# Fitting an antibody to ribosomal protein L17

An aspartate on a helix of 50S ribosomal protein L17, from Pseudomonadota, sits among three hydrogen-bonding side chains of an antibody light chain. Beside it, the heavy chain meets a charged stretch of target loop and strand.

Target: MRHGHRGRKFGRKRSQRKALLTGLASSLVRYEQIRTTLAKAKDIRPIVEKLVTVGKKGDLAATRRAFSILRDNELVKKLSILGDRYKTRHGGYTRIMKAGFRYGDMAPMAIIEFIDRDPNAKPKKPAEATDSGADEATTKSVEAAAS

Starting antibody Fv: VH: QVQLQQSDAELVKPGASVKISCKASGYTDTGYSIHWVKQKPEQGLEWIGYIDMDSGYTKYNEKFKGKATLTADKSSSTAYMQLNSLTSEDSAVYFCKMSAFGYWGQGTTLTVSS VL: DIVMTQSQKFMSTSLGNRVSVTCKASQNVGISVAWFQQKPGQSPKTLIYSASVRHSGVPDRFTGSGSGTDFTLTINNVQSEDLAEYFCQQHSSTPFTFGGGTKLEIK

Predicted starting complex, target first:
Amino acid sequence: MRHGHRGRKFGRKRSQRKALLTGLASSLVRYEQIRTTLAKAKDIRPIVEKLVTVGKKGDLAATRRAFSILRDNELVKKLSILGDRYKTRHGGYTRIMKAGFRYGDMAPMAIIEFIDRDPNAKPKKPAEATDSGADEATTKSVEAAAS
Amino acid sequence: QVQLQQSDAELVKPGASVKISCKASGYTDTGYSIHWVKQKPEQGLEWIGYIDMDSGYTKYNEKFKGKATLTADKSSSTAYMQLNSLTSEDSAVYFCKMSAFGYWGQGTTLTVSS
Amino acid sequence: DIVMTQSQKFMSTSLGNRVSVTCKASQNVGISVAWFQQKPGQSPKTLIYSASVRHSGVPDRFTGSGSGTDFTLTINNVQSEDLAEYFCQQHSSTPFTFGGGTKLEIK
Repeated sequence: MRHGHRGRKFGRKRSQRKALLTGLASSLVRYEQIRTTLAKAKDIRPIVEKLVTVGKKGDLAATRRAFSILRDNELVKKLSILGDRYKTRHGGYTRIMKAGFRYGDMAPMAIIEFIDRDPNAKPKKPAEATDSGADEATTKSVEAAAS
Repeated sequence: QVQLQQSDAELVKPGASVKISCKASGYTDTGYSIHWVKQKPEQGLEWIGYIDMDSGYTKYNEKFKGKATLTADKSSSTAYMQLNSLTSEDSAVYFCKMSAFGYWGQGTTLTVSS
Repeated sequence: DIVMTQSQKFMSTSLGNRVSVTCKASQNVGISVAWFQQKPGQSPKTLIYSASVRHSGVPDRFTGSGSGTDFTLTINNVQSEDLAEYFCQQHSSTPFTFGGGTKLEIK
């Protein structure tokens, strides 16, 4: 037979993965802390740190570049705030912490967050610990951090 | 909740040195900076410098180079400021502050008596 | 060094009023300005950072605005607990300088 199915499959899979990673990166920018798989946390870290660096520049070209990735004016404004926060920091802006395993498939889980994060970025909740049932906590980030 | 606890007030003689501590609690990460600020009674605030708790990198206000030395102990989440060759001009309240928008310590009063 | 000027040393107001505390930078600092409140005998408290973002636990009657060189802290519906000294600080470049302060009183 032919290889046409393979090409189309790979194209869709790559596009779906890019959309997933962009969604996770947007959630991290918005909430400054998310819970996801360790592999996804490692994949989004360089994306998010590049976006913060773009936010530090603050010019029109940087704003357009950030919007092309995030497609959200509020998140682009948030990047300016993050760029301001890390203006004089040298070193990375995020860290990854291991957070056990997901039930079902035992996927290694992680928390990825900004260094010196704003604890007020997430909605507050009596049990501030991230809900254990959501492997995509950031796409379902309706939970509030408890004080 | 994040809290910065500073060491107690100090009464010292001119020429001495003092080391003021600032311990962070309620925040388990070392990925922040501690800034130090001087305030004389009825006067404004002066930025002394900061230390990155993670890397140990320091940046000083040129006015305080040689006067202040900033250090950190990651394992105890404690930053230190040593002030040397004290004079009456060093009598002030000294604050630590966590990062750009962070929390303030309660202040440490330093009195250098002639 | 960037000079931060708070031209009003003292302001007097009545409960429930709106007041605006101004701060001017000697050069462009973008949005790299914070506002602090200090009550007598207490440490400063962070109100606003990045020119307009309220710190955790700060009531929404406190708002910050401005960019570049001109910055304003606005206190709506002034309460008795708002009697304090207010400082701006730039964090665009070192040294991170403060304004001289503005004392708010109720008359």

Every structure and binding outcome here is computed rather than measured. Numbering is sequential along each chain. Antibody residues are marked heavy or light, and all others, including that aspartate, D84, belong to the target. Each round is compared with the working design, the best so far.

## CDR-L1 and the target helix

Round 1 makes light S32A, removing a hydroxyl that hydrogen-bonds to D84. The predicted call on binding is strongly unfavorable. The variant has no reliable pose, and the mutation is dropped. Alanine fits wherever serine does, so the missing hydrogen bond is the likely cause.

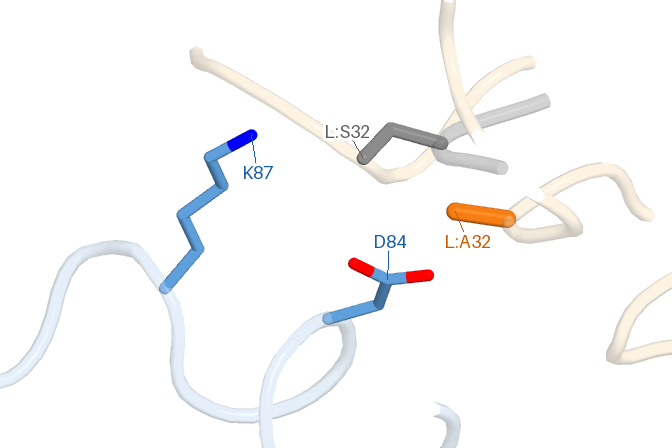
Light S32A near target D84 and K87, with the old side chain gray, the new one orange and target residues blue. Each close-up shows one of several predicted models, with close polar atoms joined by dashes; the text follows the consensus of the predictions, so the two can differ.

Round 2 tries light I31Y, where isoleucine rests against S80 and D84. Predicted affinity goes down sharply. The complex cannot be modelled with confidence, perhaps because the longer ring crowds the helix, and isoleucine stays.

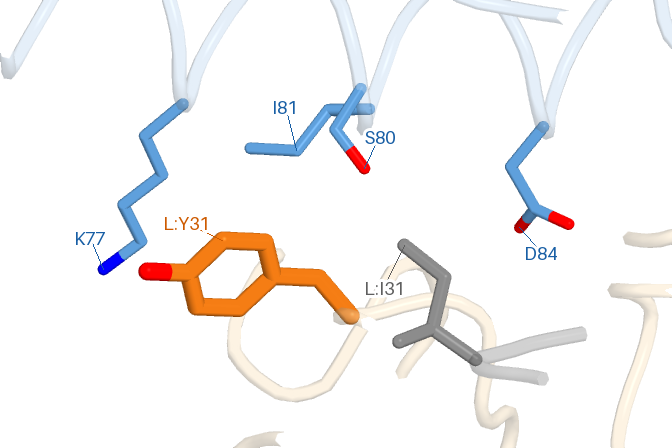
Light I31Y beside target K77, S80, I81 and D84.

## The heavy chain around R85 and D116

Round 3 introduces heavy F101L, replacing a ring that lies against R85. The computed effect on binding is neutral. The pose shifts, leucine meets D116, and heavy D29 reaches I115. One packing contact seems to substitute for another, and the working design is unchanged.

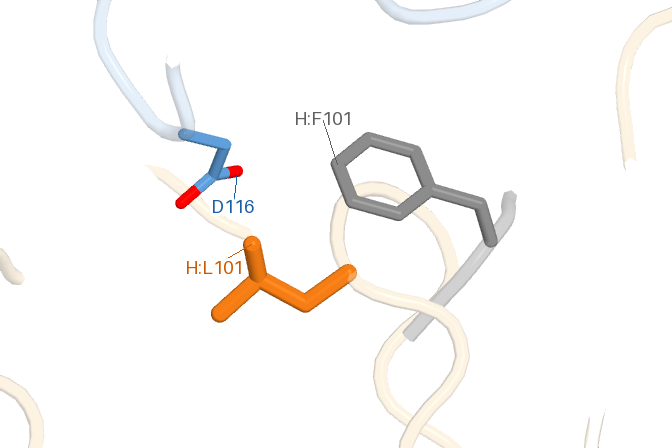
Heavy F101L and target D116, with the old binder overlaid on the new pose.

Round 4 pairs heavy G31A with heavy A100H. The glycine shares a backbone hydrogen bond with D116, while the alanine only grazes R85. The modelled verdict is favorable, and both enter the working design.

In a shifted pose, heavy A31 packs against I115, and heavy H100 packs and hydrogen-bonds with both R85 and D116. Heavy Y27 and D29 also bond to D116, while heavy F101 moves from R85 to R117. Histidine can donate and accept hydrogen bonds, which plausibly suits these oppositely charged neighbors, but the two mutations cannot be credited separately.

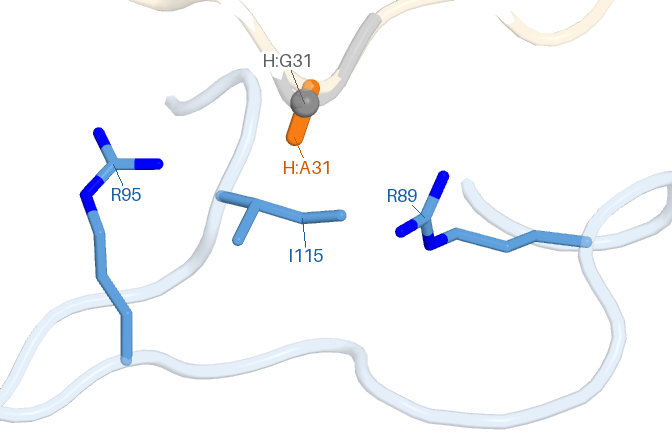
Heavy G31A with target R89, R95 and I115.

Round 5 makes heavy Y50Q, at a tyrosine that just brushes T88. Predicted affinity goes up, and the mutation is kept. Glutamine makes no lasting target contact, but the pose moves: heavy T30 bonds to E113 and R117, and heavy Y27 packs against R117. The heavy D29 salt bridge to R95 is lost, as are the new D116 bonds from heavy Y27 and D29. The benefit appears indirect, possibly because removing the ring lets the loops settle differently.

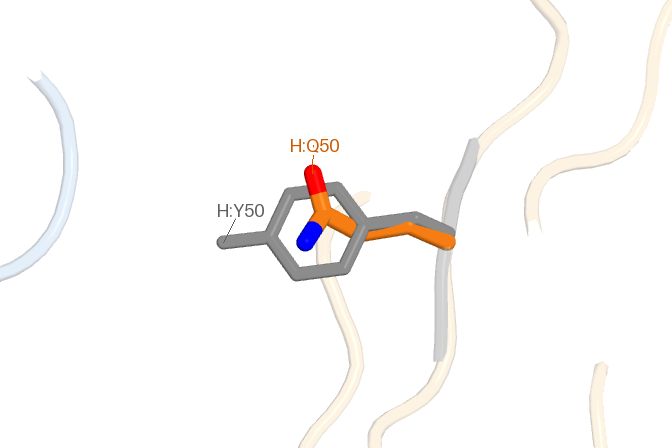
Heavy Y50Q, with the old binder overlaid on the new pose and no target residue near enough to draw.

## Both chains, from D84 to N120

Round 6 combines heavy Y27S and light S32F. The tyrosine bonds to the R117 backbone and lies against R117 and P119; the serine now bonds to both D84 and K87. The predicted effect is strongly negative. No dependable pose emerges, and neither is kept. Losing the light S32 hydroxyl could suffice, as round 1 suggests, so the cost of heavy Y27S is unknown.

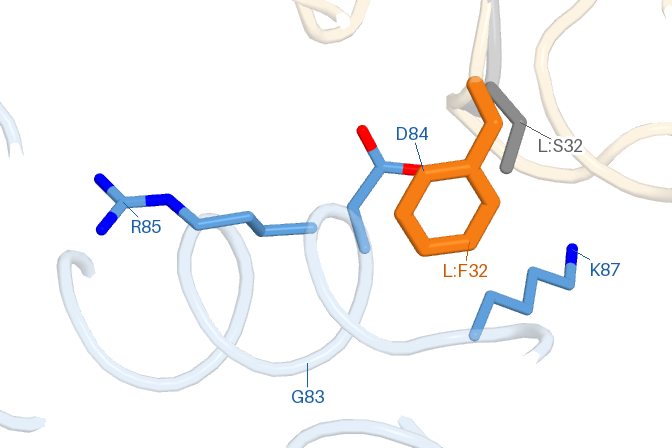
Light S32F, overlaid on the earlier pose, among target G83, D84, R85 and K87.

Round 7 tests light S50Q with light S56G. The first serine bonds to and packs against D84, and the second touches N120. The computed call is strongly unfavorable. The pair is discarded without a credible pose. Glutamine may be too long for the spot beside D84, though glycine could also loosen the loop.

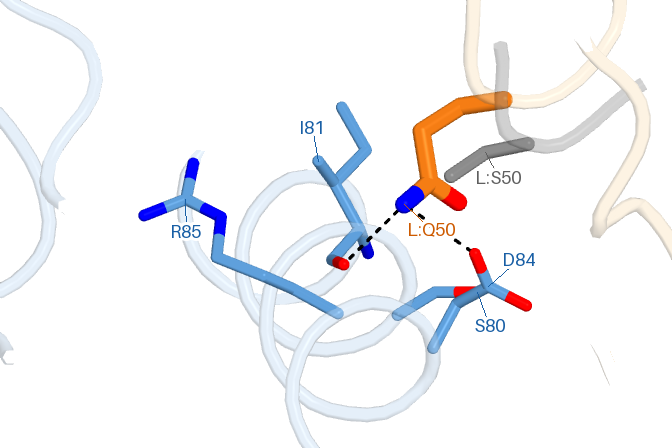
Light S50Q beside target S80, I81, D84 and R85.

Round 8 joins heavy Y32T, at a residue skimming D116, to light H91R, at one hydrogen-bonded to D84. Predicted affinity falls, and both are set aside. Threonine gains a bond to D116, but arginine only brushes K87 and forms no salt bridge with D84. Heavy D29 regains R95, while heavy T30 loses both its bonds. The lost D84 bond may contribute, which cautions that an opposite charge also needs the right geometry.

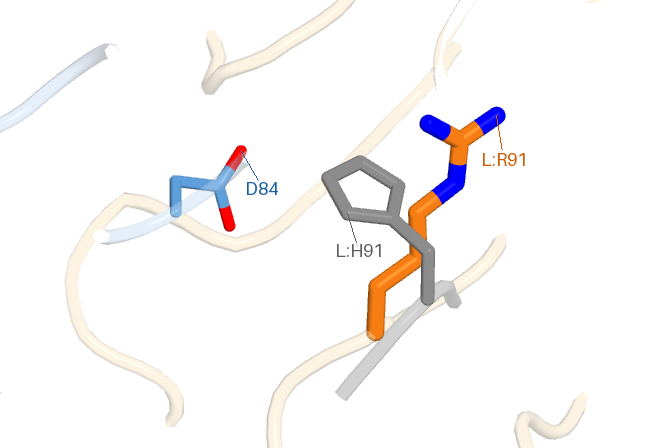
Light H91R and target D84.

Round 9 makes heavy S99Q, where serine now has only marginal contact with D116. The modelled effect is neutral, so serine stays. Glutamine packs against D116, but light S32 and S92 lose their bonds to K87, and gains and losses may cancel.

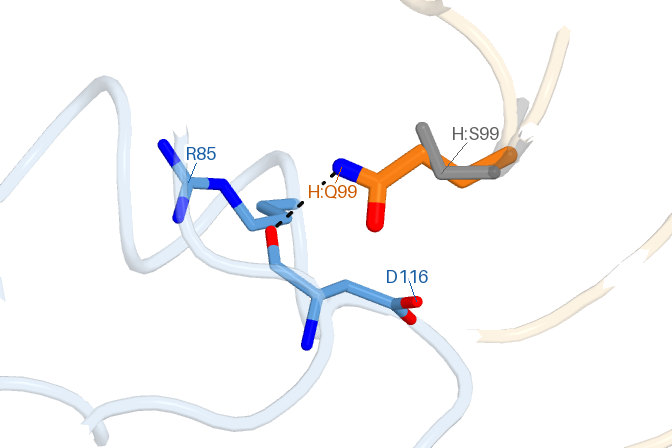
Heavy S99Q near target R85 and D116, with the old binder overlaid on the new pose.

Round 10 brings together heavy T30I and light S50L, removing hydroxyls that bond to E113 and R117, and to D84, respectively. The predicted verdict is strongly unfavorable. No trustworthy pose is found, and both are dropped. Hydrocarbon side chains cannot replace these bonds to charged groups, so either mutation could be responsible.

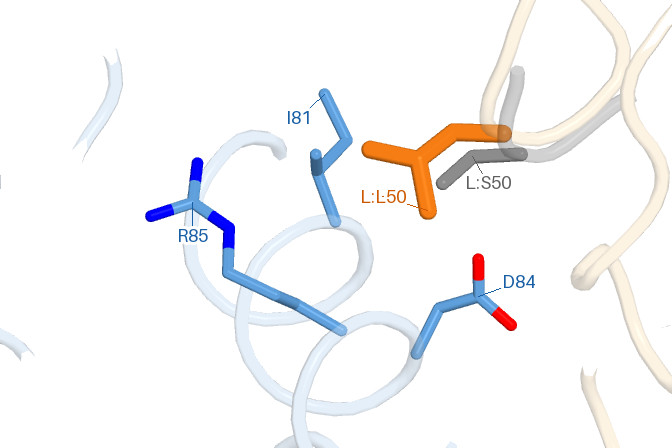
Light S50L, overlaid on the earlier pose, with target I81, D84 and R85.

Round 11 tries heavy D29I and light Y49W. The aspartate lies loosely near R95, M97, E113 and R117, and the tyrosine near I81 and D118. Predicted affinity goes down, and neither is retained. Tryptophan packs against I81, but isoleucine finds no steady partner. Heavy Y27 and T30 lose bonds to R117, which may outweigh new bonds to R95 and D116.

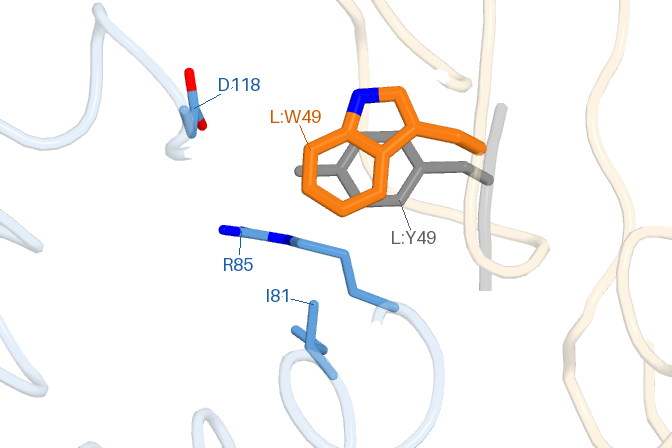
Light Y49W among target I81, R85 and D118.

## The K87–T88 loop and its neighbors

Round 12 makes heavy K59Y, replacing a lysine bonded to both the backbone and side chain of T88. The computed effect is negative, so lysine stays. Tyrosine keeps the backbone bond but trades the other for packing. Farther away, heavy Y27 leaves R117 and P119 for D116, and heavy D29 gains bonds. The flexible lysine probably suits T88 better, though the distant changes may matter too.

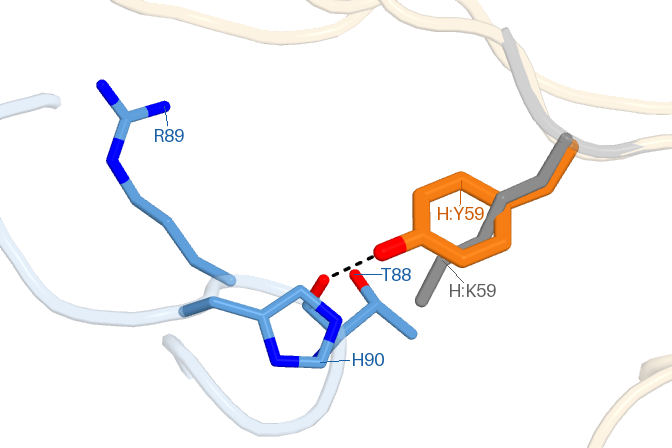
Heavy K59Y by target T88, R89 and H90, with the old binder overlaid on the new pose.

Round 13 pairs light S32T with light S92D. Both serines bond to K87, and the first also to D84. The predicted call is strongly unfavorable, and the pair is rejected. Threonine holds D84 but loses K87, which forms a salt bridge with the new aspartate. Heavy D29 and D52 end up near the like charges of E113 and D116, and heavy Y27 and T30 lose bonds. These wider changes may overwhelm the salt bridge.

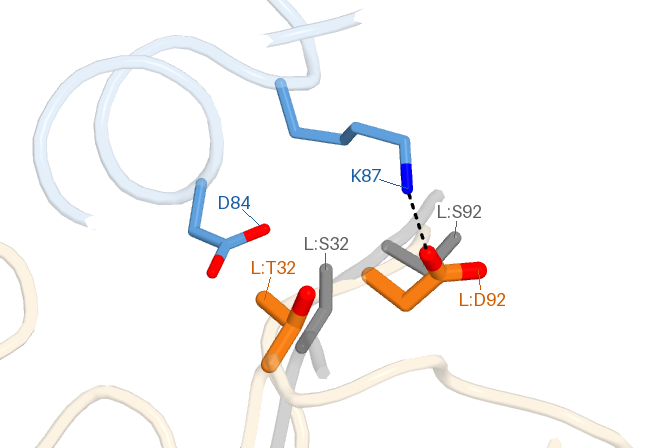
Light S32T and light S92D with target D84 and K87.

Round 14 tests light S32W alone, again at the serine bridging D84 and K87. Predicted affinity drops steeply. There is no convincing pose, and serine remains. Every replacement here either removes the hydroxyl or adds bulk, suggesting a tight polar site.

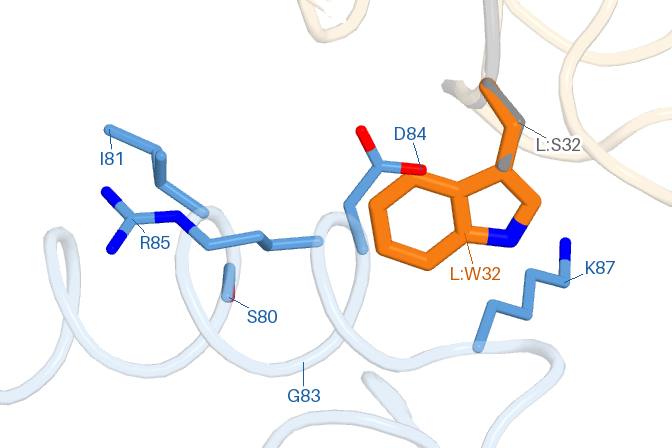
Light S32W, overlaid on the earlier pose, among target S80, I81, G83, D84, R85 and K87.

Round 15 makes heavy S99N, at the serine grazing D116. The modelled effect is neutral, and it is not adopted. Asparagine packs against D116, while heavy T30 loses its R117 bond and light S50 its D84 packing. As with glutamine, extra contact here seems to buy little.

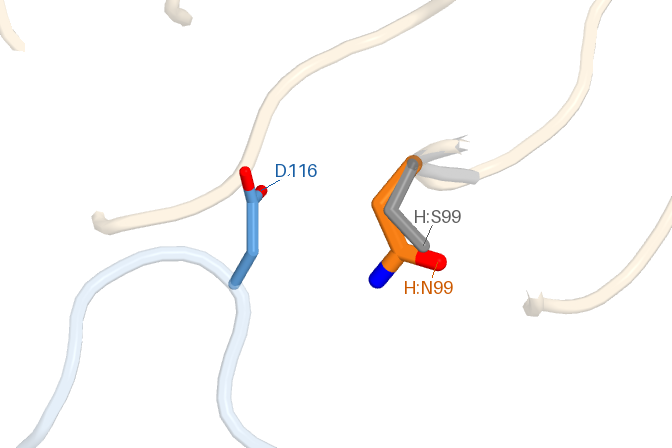
Heavy S99N and target D116.

Round 16 combines heavy K59Y, at the lysine holding T88, with light G30W, at a glycine just reaching K87. The computed call is unfavorable, and both are discarded. The pose shifts, and tryptophan spreads over K56, G58, S80, G83, D84 and K87. Tyrosine merely brushes R89, and heavy T30 and light S32 lose bonds. Heavy K59Y is also unfavorable alone, so the tryptophan's own effect is unclear, but its broad contact does not rescue the pair.

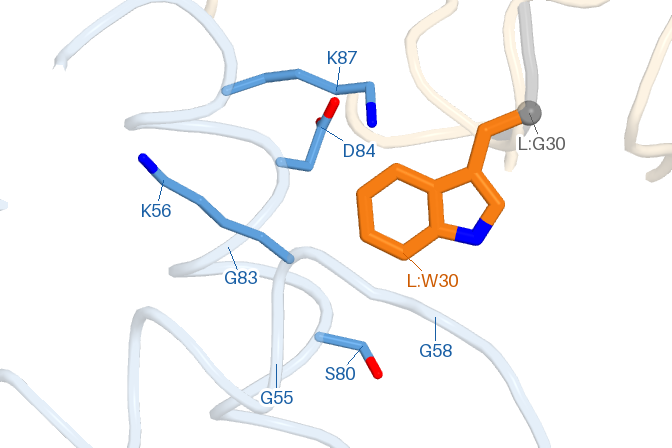
Light G30W with target G55, K56, G58, S80, G83, D84 and K87, and the old binder overlaid on the new pose.

## The D116–P119 loop

Round 17 makes heavy S33T and heavy F101P. The serine bonds to D116 through backbone and side chain, and the phenylalanine now only skims D116. Predicted affinity rises, and both are carried forward.

Threonine preserves both bonds, proline packs against P119, and heavy H100 gains D118. Heavy D29 recovers its R95 salt bridge, though close to E113, while heavy T30 loses its bonds. Both new residues restrict flexibility and may steady their loops, but neither is tested alone.

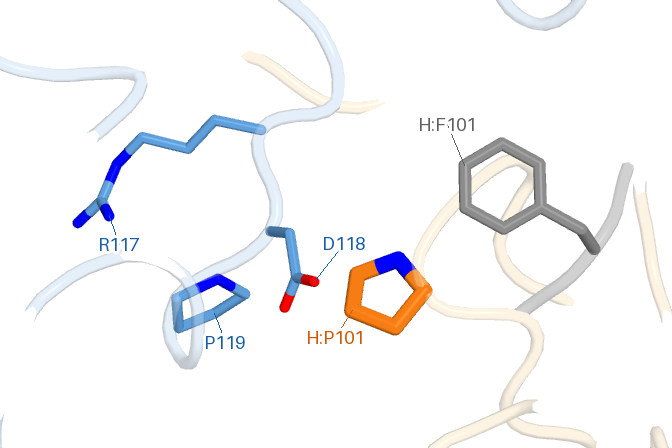
Heavy F101P with target R117, D118 and P119, and the old binder overlaid on the new pose.

## What the target wants

The best design carries heavy G31A, S33T, Y50Q, A100H and F101P, with the light chain unchanged. Its interface is confidently modelled, and its predicted binding is far better than the start's.

Final design: VH: QVQLQQSDAELVKPGASVKISCKASGYTDTAYTIHWVKQKPEQGLEWIGQIDMDSGYTKYNEKFKGKATLTADKSSSTAYMQLNSLTSEDSAVYFCKMSHPGYWGQGTTLTVSS VL: DIVMTQSQKFMSTSLGNRVSVTCKASQNVGISVAWFQQKPGQSPKTLIYSASVRHSGVPDRFTGSGSGTDFTLTINNVQSEDLAEYFCQQHSSTPFTFGGGTKLEIK

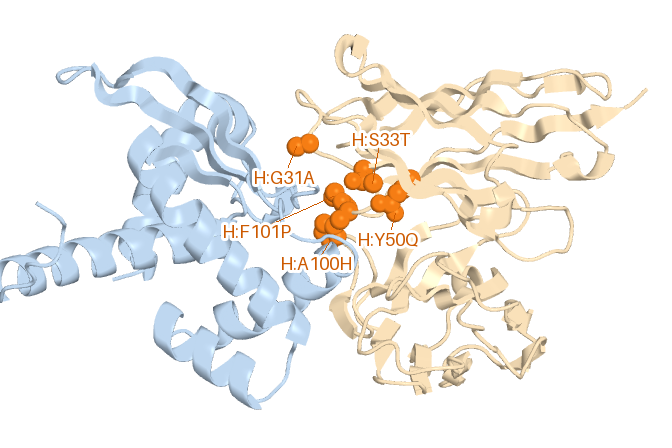
The final complex, with the target pale blue, the binder pale orange and the changed side chains as orange spheres.

The predictions favor compact hydrogen-bonding side chains around D84: light S32, S50 and H91, with light I31 packing alongside. The evidence is firmest for light S32, since the other two bonding residues change only in pairs.

On the heavy chain, the favored arrangement has a small heavy A31 against I115, a hydroxyl from heavy T33 on D116, heavy H100 at R85, and the rings of heavy Y27 and P101 against P119. Heavy K59 is preferred over tyrosine at T88, and glutamine over tyrosine at heavy position 50. Heavy D29, D52 and D54 meet R95 and R89 with salt bridges, though their individual worth is untested.

The predictions argue against adding bulk or removing hydroxyls beside D84, and against trusting a new salt bridge or a broad aromatic contact without checking what the rest of the interface gives up.